# Antibody Fv variants against the sulfur carrier protein ThiS

An arginine on a surface loop marks this site on ThiS, a sulfur carrier protein from Bacteroidota. In the starting Fv, CDR-H3 meets it with a salt bridge, backbone hydrogen bonds and an aromatic ring. All structures, and all judgments of whether a mutation helps or hurts binding, are computed rather than measured.

Target: MELTINHTLRNFDVLPKTLEALIAMELPEKKKGIAVALNNRIIPQSFWAETILNNQDSILIITATQGG

Starting Fv: VH: QVQLVQSGAEVKKPGSSVKVSCKASGGSFDDSLDHWVRQAPGQGLEYLGYIVLGFGATNYNEKFKGRVTITADKSTSTAYMELSSLRSEDTAVYYCAREVYQPNKEDPLYWGQGTMVTVSS VL: DVVMTQSPLSLPVTLGQPASISCRSSQSLLGRNGLQNLYWFQQRPGQSPRRLIYKASNRDSGVPDRFSGSGSGTDFTLKISRVEAEDVGVYYCMQQLSLLKTFGQGTKLEIK

Here is the predicted structure of the unmutated complex.
């Protein structure tokens, strides 16, 4: 089972079930100032827990920048 | 249903700045992404950048190299695009477009009416 | 950077006849999940753009079924089965392979 995270291929014995689970693994202490895209689509944080990951999904973790 | 209303037409001198507003009614601010696109007279569409409204994350077309800034104000449900160091080639209609997240569907896309910015000496 | 190239740039059509617009990308728009990151927009004279087709072949809400999209990889086509007077305008393809979009040059459809 594999995902692409920030353009890097990652292999998993078992995929994290949801986008929320993946983000908790990747950024266990960082909760603010990020946006996440799944397959070129921004997913709001309120929907991370219900967003199911599939094999070969592409995830982009974007740090919020100044200006907003 | 989301409706976007943009600020009125502007006439600007070269070297100045313009700030175009895009006020939304309806929809969820935190579940939305605003795109900015422009169109010079008789020309095609040109993408400027986006802002993720819930978190303020932005990304810009490299062509505008530090001249464009996109911001938003949640309390008024308004996004802004500011373009500095204006040149005559920046004369265009500027559009905002709001993409509203929907699980299990393609995100609906709503457009503002456009704002004409004329840069002349 | 993904370059989008449309042809023709000008398309005069007789009312009631079919029309076909081609869009070619400089790299494949096929995502790792099998989705085609290609979109079609219509801009009628004096109006804001309107999305017609998403993910290469899916009609957006309210789009008449005389519009259809097809293609994959680098080559895509928008077809109008019977052109109506209200179809006059400029048609753009757009890529969403990255979060920063790029448009084709546009195809101006006119009634001759």
């Amino acid at each position: 089972m594999e995902l692409t995270i920030n353009h890097t291929l990652r292999n998993f014995d078992v995929l994290p079930k949801t986008l929320e689970a993946l983000i908790a693994m990747e950024l266990p202490e960082k909760k603010k100032g990020i946006a996440v895209a799944l397959n070129n689509r921004i997913i709001p944080q309120s929907f991370w827990a219900e967003t199911i990951l599939n094999n070969q999904d592409s995830i982009l973790i974007i740090t919020a920048t100044q200006g907003g | 249903q989301v409706q976007l209303v943009q600020s009125g037409a502007e006439v600007k001198k070269p070297g100045s700045s313009v700030k175009v507003s895009c006020k939304a009614s309806g929809g969820s601010f935190d579940d939305s992404l605003d795109h900015w696109v422009r169109q010079a007279p008789g020309q095609g569409l040109e993408y400027l950048g986006y802002i993720v409204l819930g978190f303020g994350a932005t990304n810009y077309n490299e062509k505008f190299k530090g001249r464009v800034t996109i911001t938003a104000d949640k309390s008024t449900s308004t996004a802004y695009m500011e373009l500095s160091s204006l040149r005559s080639e920046d004369t265009a209609v500027y559009y905002c477009a709001r993409e509203v997240y929907q699980p299990n569907k393609e995100d609906p896309l709503y457009w503002g009416q456009g704002t004409m910015v004329t840069v002349s000496s | 950077d993904v370059v989008m190239t449309q042809s023709p740039l000008s398309l005069p059509v007789t009312l009631g006849q079919p029309a076909s617009i081609s869009c070619r990308s400089s790299q494949s728009l096929l995502g790792r999940n099998g989705l085609q990151n290609l979109y079609w927009f219509q801009q009628r004279p004096g109006q804001s753009p309107r999305r017609l087709i998403y993910k290469a072949s899916n009609r957006d809400s309210g789009v008449p079924d005389r519009f259809s999209g097809s293609g994959s990889g680098t080559d895509f086509t928008l077809k109008i089965s019977r052109v109506e007077a209200e179809d006059v305008g400029v048609y753009y393809c757009m890529q969403q392979l990255s979060l920063l979009k790029t448009f084709g040059q546009g195809t101006k459809l006119e009634i001759k």

Numbering is sequential along each chain, not by an antibody scheme. Binder residues carry VH or VL, and unprefixed residues belong to ThiS. Each variant is built on and compared with the baseline, the best design up to that point.

## CDR-H3 and the CDR1 loops

The complex bearing VH T58S, VH Q102N and VL R32S is predicted to be about as tight as the starting one, which remains the baseline. VH Ser58 gives up a faint contact with Gln66, and VH Asn102 keeps the backbone hydrogen bond to Arg41. VL Ser32 trades a salt bridge with Glu2 and a hydrogen bond to Thr4 for a bond to the Gln56 backbone, suggesting that the salt bridge is dispensable.

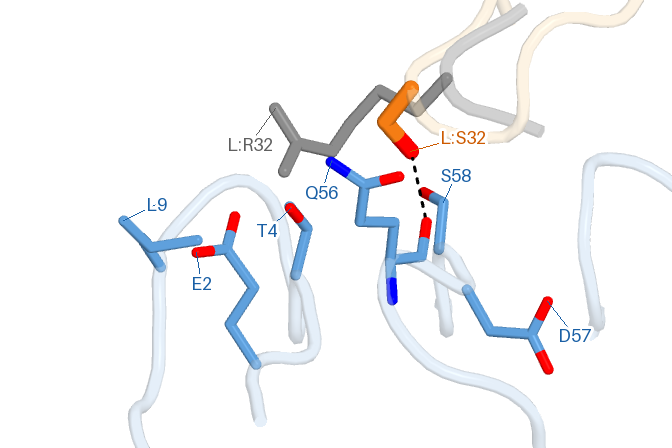
VL R32S, with the old side chain in gray, the new in orange, and target residues including Glu2, Thr4 and Gln56 in blue. Here and below, any dashes link polar atoms that lie close in one sampled model; a bond that most other predictions lack is treated as absent in the text.

In the model, the VH Y101M variant seems to bind far less strongly than the baseline. VH Tyr101 lies against Arg41, Ile43, Pro44 and Phe47, whereas the methionine variant cannot be placed reliably. A flexible chain probably cannot replace a broad, flat ring on this surface.

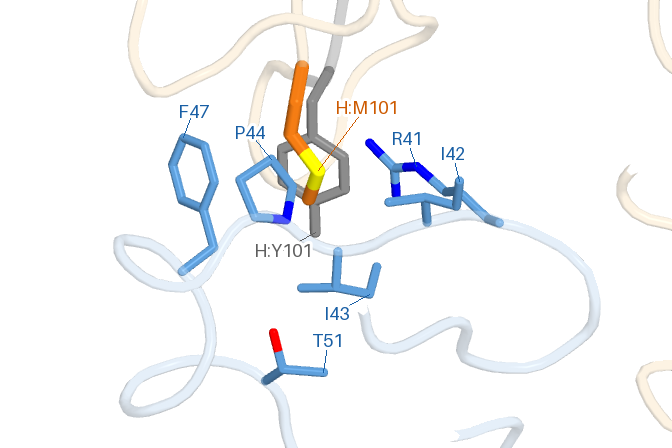
VH Y101M beside target Arg41, Ile43, Pro44 and Phe47.

The affinity of the VH D31I, VH Q102N variant is estimated to be higher than the baseline's. VH Asp31 rests on Pro44, while the isoleucine makes a hydrophobic contact with Ile42, and VH Asn102 preserves the backbone bond to Arg41. The nonpolar pairing may help, though this variant isolates neither mutation. Both are carried forward.

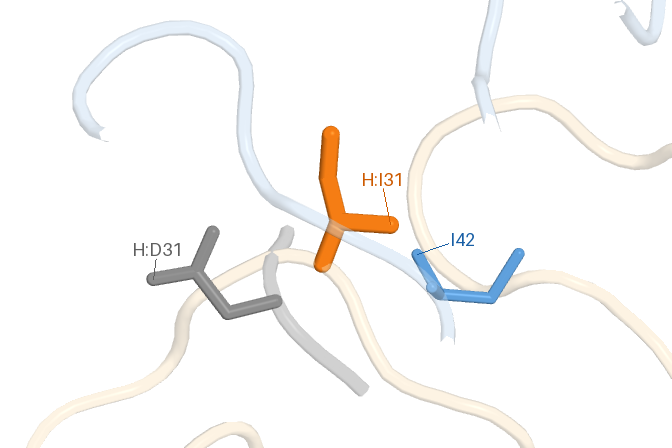
VH D31I near target Ile42, with the old binder overlaid on the new pose.

For VL L35E, the model gives essentially unaltered binding, and the baseline stands. The leucine sits against Asn39, which the glutamate only grazes, and VL Asn33 loses Gln56. These contacts appear to contribute little.

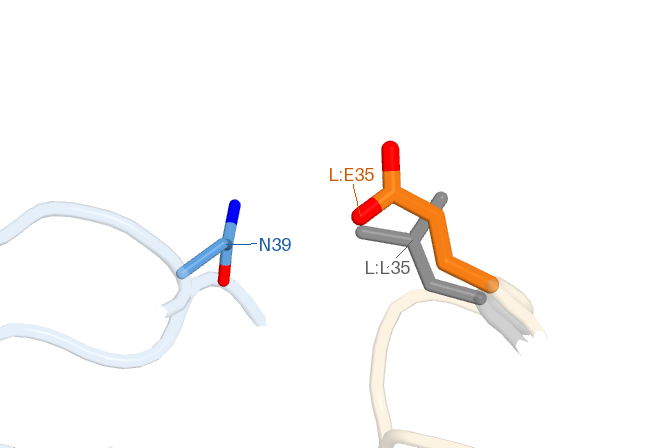
VL L35E beside target Asn39.

## The Ile34 strand and the Phe47 patch

The complex bearing VH F55L and VH Y101L is predicted to be far looser than the baseline's. VH Leu55 keeps Gly33, Ile34, Ala35 and Ala64 and adds Ile62, but VH Leu101 retains only Pro44 among the tyrosine's partners. VL also loses packing against Asn39, Asn40 and Gln56. The missing tyrosine ring is the likelier cause, although the mutations are not separated.

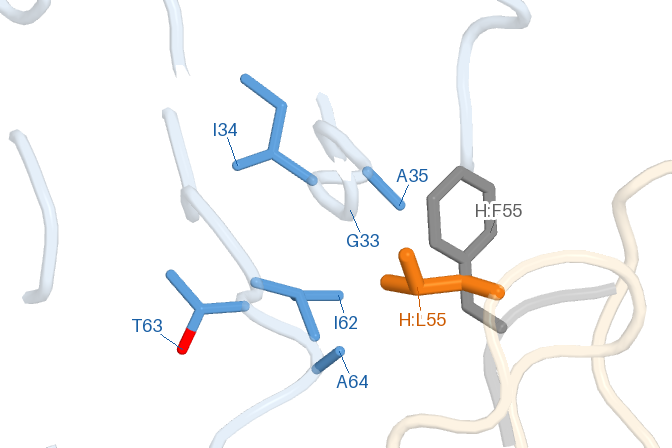
VH F55L among target Gly33, Ile34, Ala35, Ile62 and Ala64.

The variant with VH F55Y, VH Y101L and VL S98D is expected to bind far less strongly than the baseline. VH Tyr55 leaves Gly33 and Ala64 and hydrogen-bonds to the Gln45 backbone, while VH Leu101 reaches only Ile42. VL Asp98 bonds to His7 and meets Leu60, where serine just brushed Asn40. The Fv shifts, gaining CDR-H2 contacts with Ala35 and Ile62 but losing others with Asn39, Arg41 and Ile42. The new contacts apparently do not repay the losses.

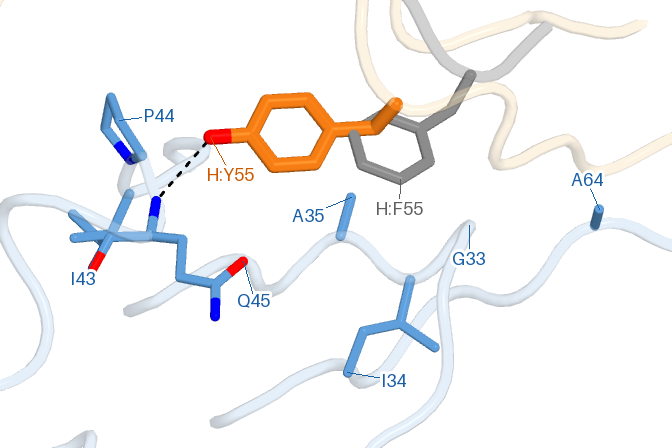
VH F55Y near target Ile34, Ala35, Pro44 and Gln45.

With VH I31N, VH P103R and VL R32A, affinity is estimated to be lower than the baseline's. VH Arg103 stays on Phe47 and adds a salt bridge to Glu50. However, VH Asn31 moves from Ile42 to Pro44, VL Ala32 loses the Glu2 salt bridge, and CDR-L1 sheds packing against Asn39 and Gln56. A new charge pair need not mean a net gain.

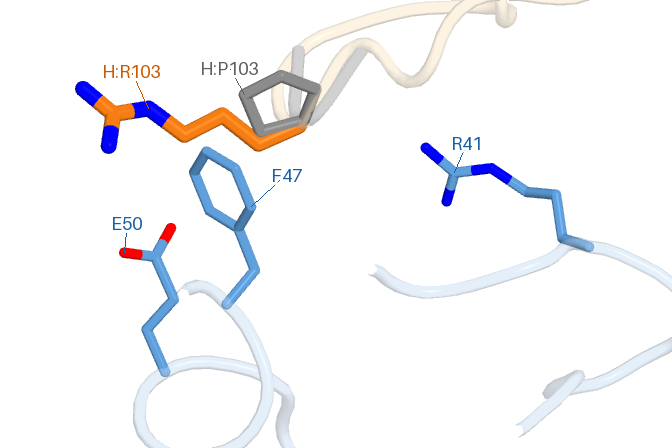
VH P103R with target Arg41, Phe47 and Glu50.

For VH F55Y with VL N37L, the model gives severely impaired binding. VH Tyr55 again bonds to the Gln45 backbone and loses Ala64, while VL Leu37 skims Asn40 as the asparagine did. VH Ile31 leaves Ile42, and VL Asn33 loses its Asn39 hydrogen bond and Gln56 contact. Accommodating the hydroxyl may strain the fit, or the leucine may disturb CDR-L1.

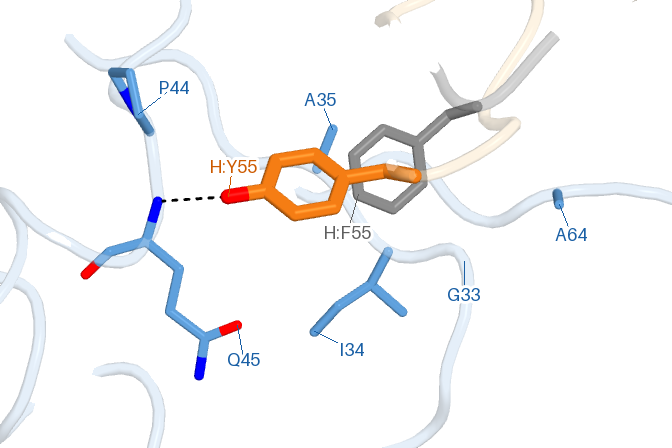
VH F55Y beside target Gly33, Ile34, Ala35 and Gln45.

The complex bearing VH F55I is predicted to be tighter than the baseline's. The isoleucine keeps Gly33, Ile34 and Ala35 and exchanges Ala64 for Ile62 and Thr63, although VH Ile31 comes off Ile42. A compact, branched side chain seems to fit these largely nonpolar strands better than a ring. This variant becomes the baseline.

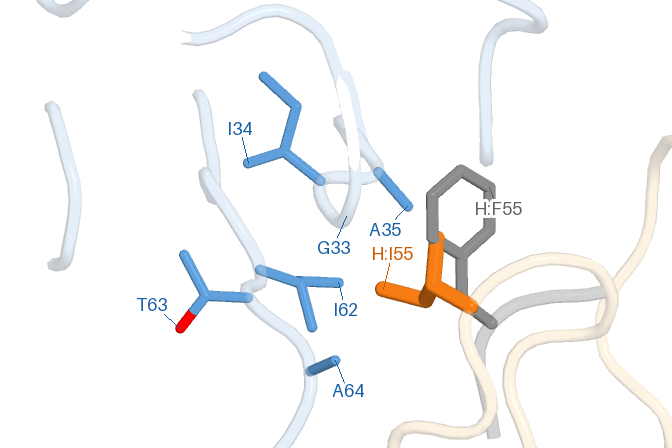
VH F55I among target Gly33, Ile34, Ala35, Ile62 and Thr63.

## The loop from Asn39 to Pro44

The VH I31V, VH Y101W variant is modelled to bind about as strongly as the baseline and is not adopted. VH Val31 touches Ile42 instead of Pro44, and VH Val52 gains Ile62. VH Trp101 covers the same residues as the tyrosine, which suggests that an aromatic face matters more here than the hydroxyl.

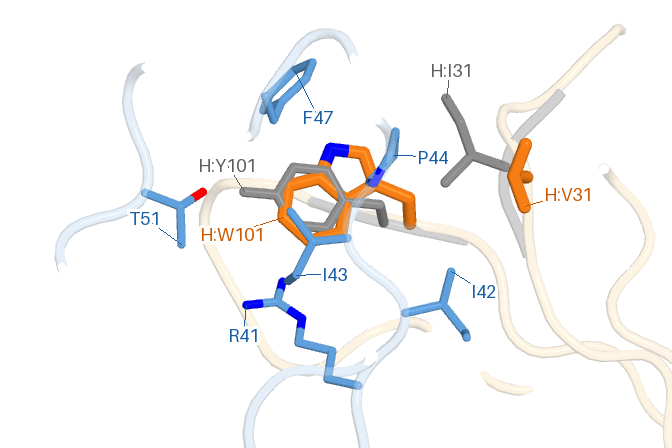
VH Y101W and VH I31V with target Arg41, Ile42, Ile43, Pro44 and Phe47.

With VH L33F, VH V52W and VH D107E, affinity is estimated to be far lower than the baseline's. In the baseline, VH Leu33 and VH Val52 lean on Ile42, and VH Asp107 forms a salt bridge with Arg41. The variant yields no trustworthy structure, so crowding at Ile42 and a misplaced carboxylate are only plausible explanations.

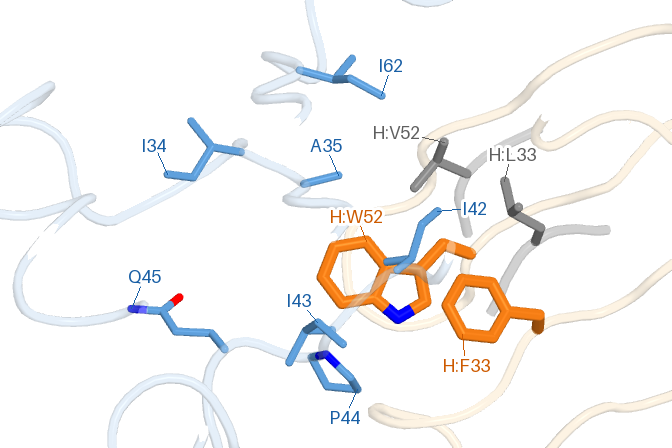
VH V52W and VH L33F near target Ala35, Ile42 and Ile62.

For the reversion VH N102Q, computed binding is about the same, so the asparagine stays. Either residue bonds to Arg41 through its own backbone, which probably explains the tolerance. This hints that VH D31I drove the earlier paired gain, though on a different baseline.

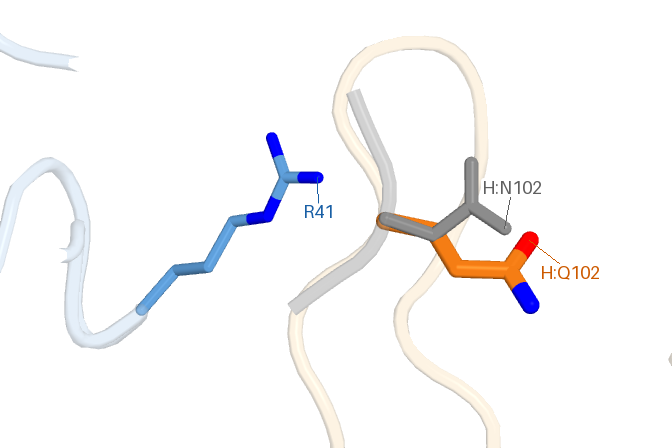
VH N102Q beside target Arg41.

The complex bearing VL L35E, now alongside VH Ile55, is predicted to be little different from the baseline's. Again the Asn39 contact fades and VL Asn33 parts from Gln56. The leucine is retained.

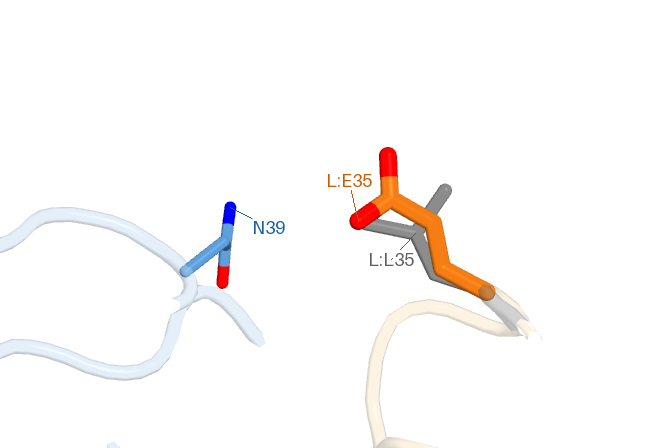
VL L35E next to target Asn39.

In the model, the VH Y101K, VL Q96L variant seems to bind far less strongly than the baseline. VH Lys101 keeps Pro44 and Phe47 but loses Ile43 and Arg41, whose positive charge may repel it. VL Leu96 keeps its own backbone bond to Asn40 but lacks the glutamine's packing and its bond to the Asn40 backbone. Either loss could contribute.

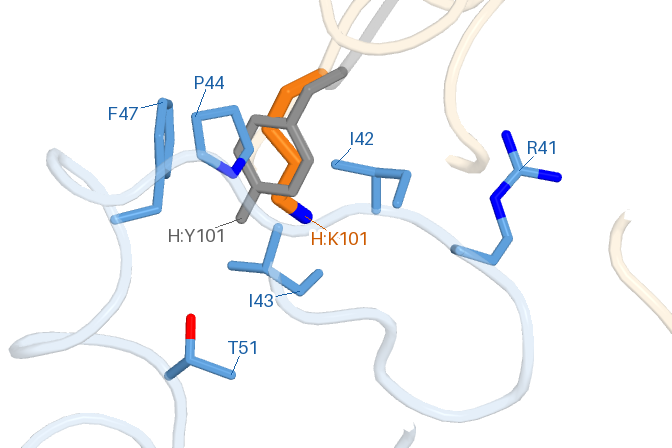
VH Y101K with target Arg41, Ile43, Pro44 and Phe47.

## CDR-H1 and the surrounding loops

With VH I31D, VH D34L and VL K101V, affinity is estimated to be higher than the baseline's, and all three are carried forward. The contacts do not explain this. VH Asp31 meets Pro44 as the isoleucine did, and the other two positions make no lasting contact before or after. VL Asn33 even loses Gln56, and VL Gln96 its bond to the Asn40 backbone. Replacing two charges with nonpolar side chains might settle the loops internally.

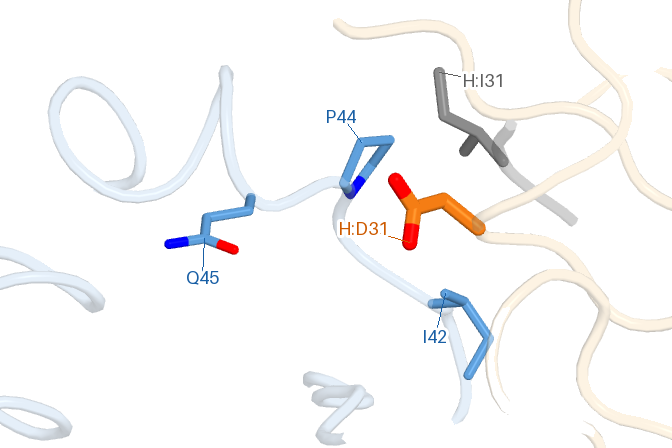
VH I31D near target Ile42, Pro44 and Gln45.

For VH S32A, the model gives essentially unchanged binding, and the serine stays. Both side chains only brush Ile42. VH Asp31 gains a hydrogen bond to the Gln45 backbone, with no evident benefit.

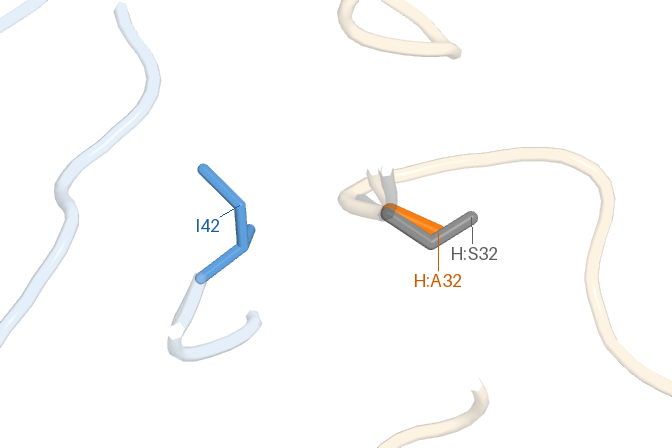
VH S32A beside target Ile42.

The complex bearing VH I55F and VH Y101P is predicted to be looser than the baseline's. VH Phe55 touches the same residues as the isoleucine, but VH Pro101 holds only Pro44. Added contacts with Ile42, Asn39 and Gln56 elsewhere apparently do not compensate. Earlier single mutations suggest a cost at both positions.

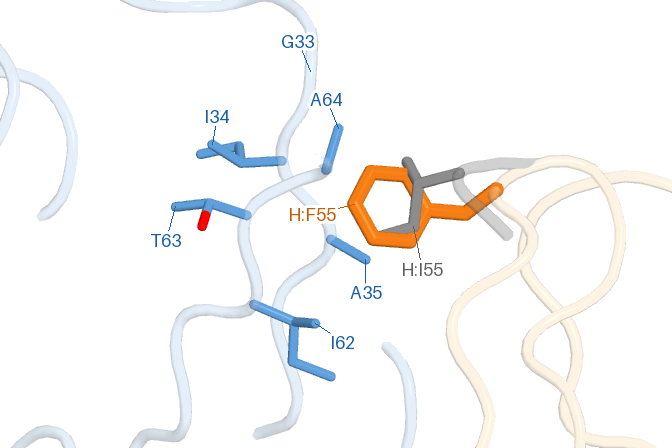
VH I55F among target Gly33, Ile34, Ala35, Ile62, Thr63 and Ala64.

## The whole interface

The best design carries VH D34L, VH F55I, VH Q102N and VL K101V, with VH Asp31 restored. It is predicted to bind far better than the starting Fv, and its interface is modelled with confidence.

Final Fv: VH: QVQLVQSGAEVKKPGSSVKVSCKASGGSFDDSLLHWVRQAPGQGLEYLGYIVLGIGATNYNEKFKGRVTITADKSTSTAYMELSSLRSEDTAVYYCAREVYNPNKEDPLYWGQGTMVTVSS VL: DVVMTQSPLSLPVTLGQPASISCRSSQSLLGRNGLQNLYWFQQRPGQSPRRLIYKASNRDSGVPDRFSGSGSGTDFTLKISRVEAEDVGVYYCMQQLSLLVTFGQGTKLEIK

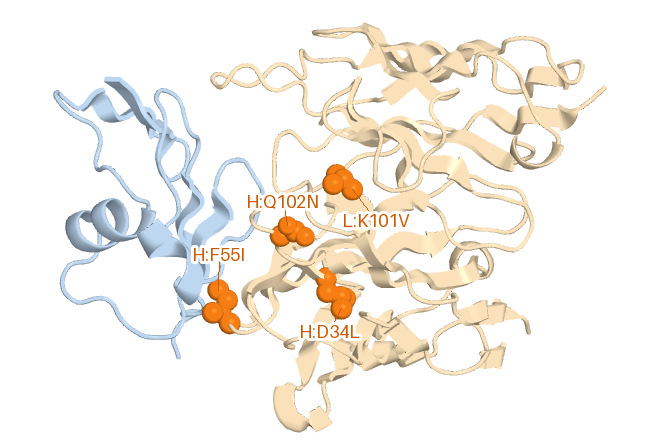
The final complex, with ThiS in pale blue, the Fv in pale orange, and side chains that differ from the start as orange spheres.

The predictions favor an aromatic side chain, tyrosine or tryptophan, at VH 101, spread across Arg41, Ile43, Pro44 and Phe47. At VH 55 they favor isoleucine against the strands bearing Ile34 and Ile62. The best design also keeps VH Asp107 paired with Arg41, VH Leu33 on Ile42, and VL Gln96, VL Leu97 and VL Leu99 around Asn40. Nonpolar residues at VH 34 and VL 101 are favored only as part of a combined change, while VH 32, VH 102, VL 32 and VL 35 tolerate some substitution.

The clearest thing to avoid is a nonaromatic residue at VH 101. Tyrosine at VH 55 and bulky rings around Ile42 also look unfavorable, though each appears only alongside other mutations. Overall, the predictions reward close nonpolar fit more consistently than extra hydrogen bonds or salt bridges.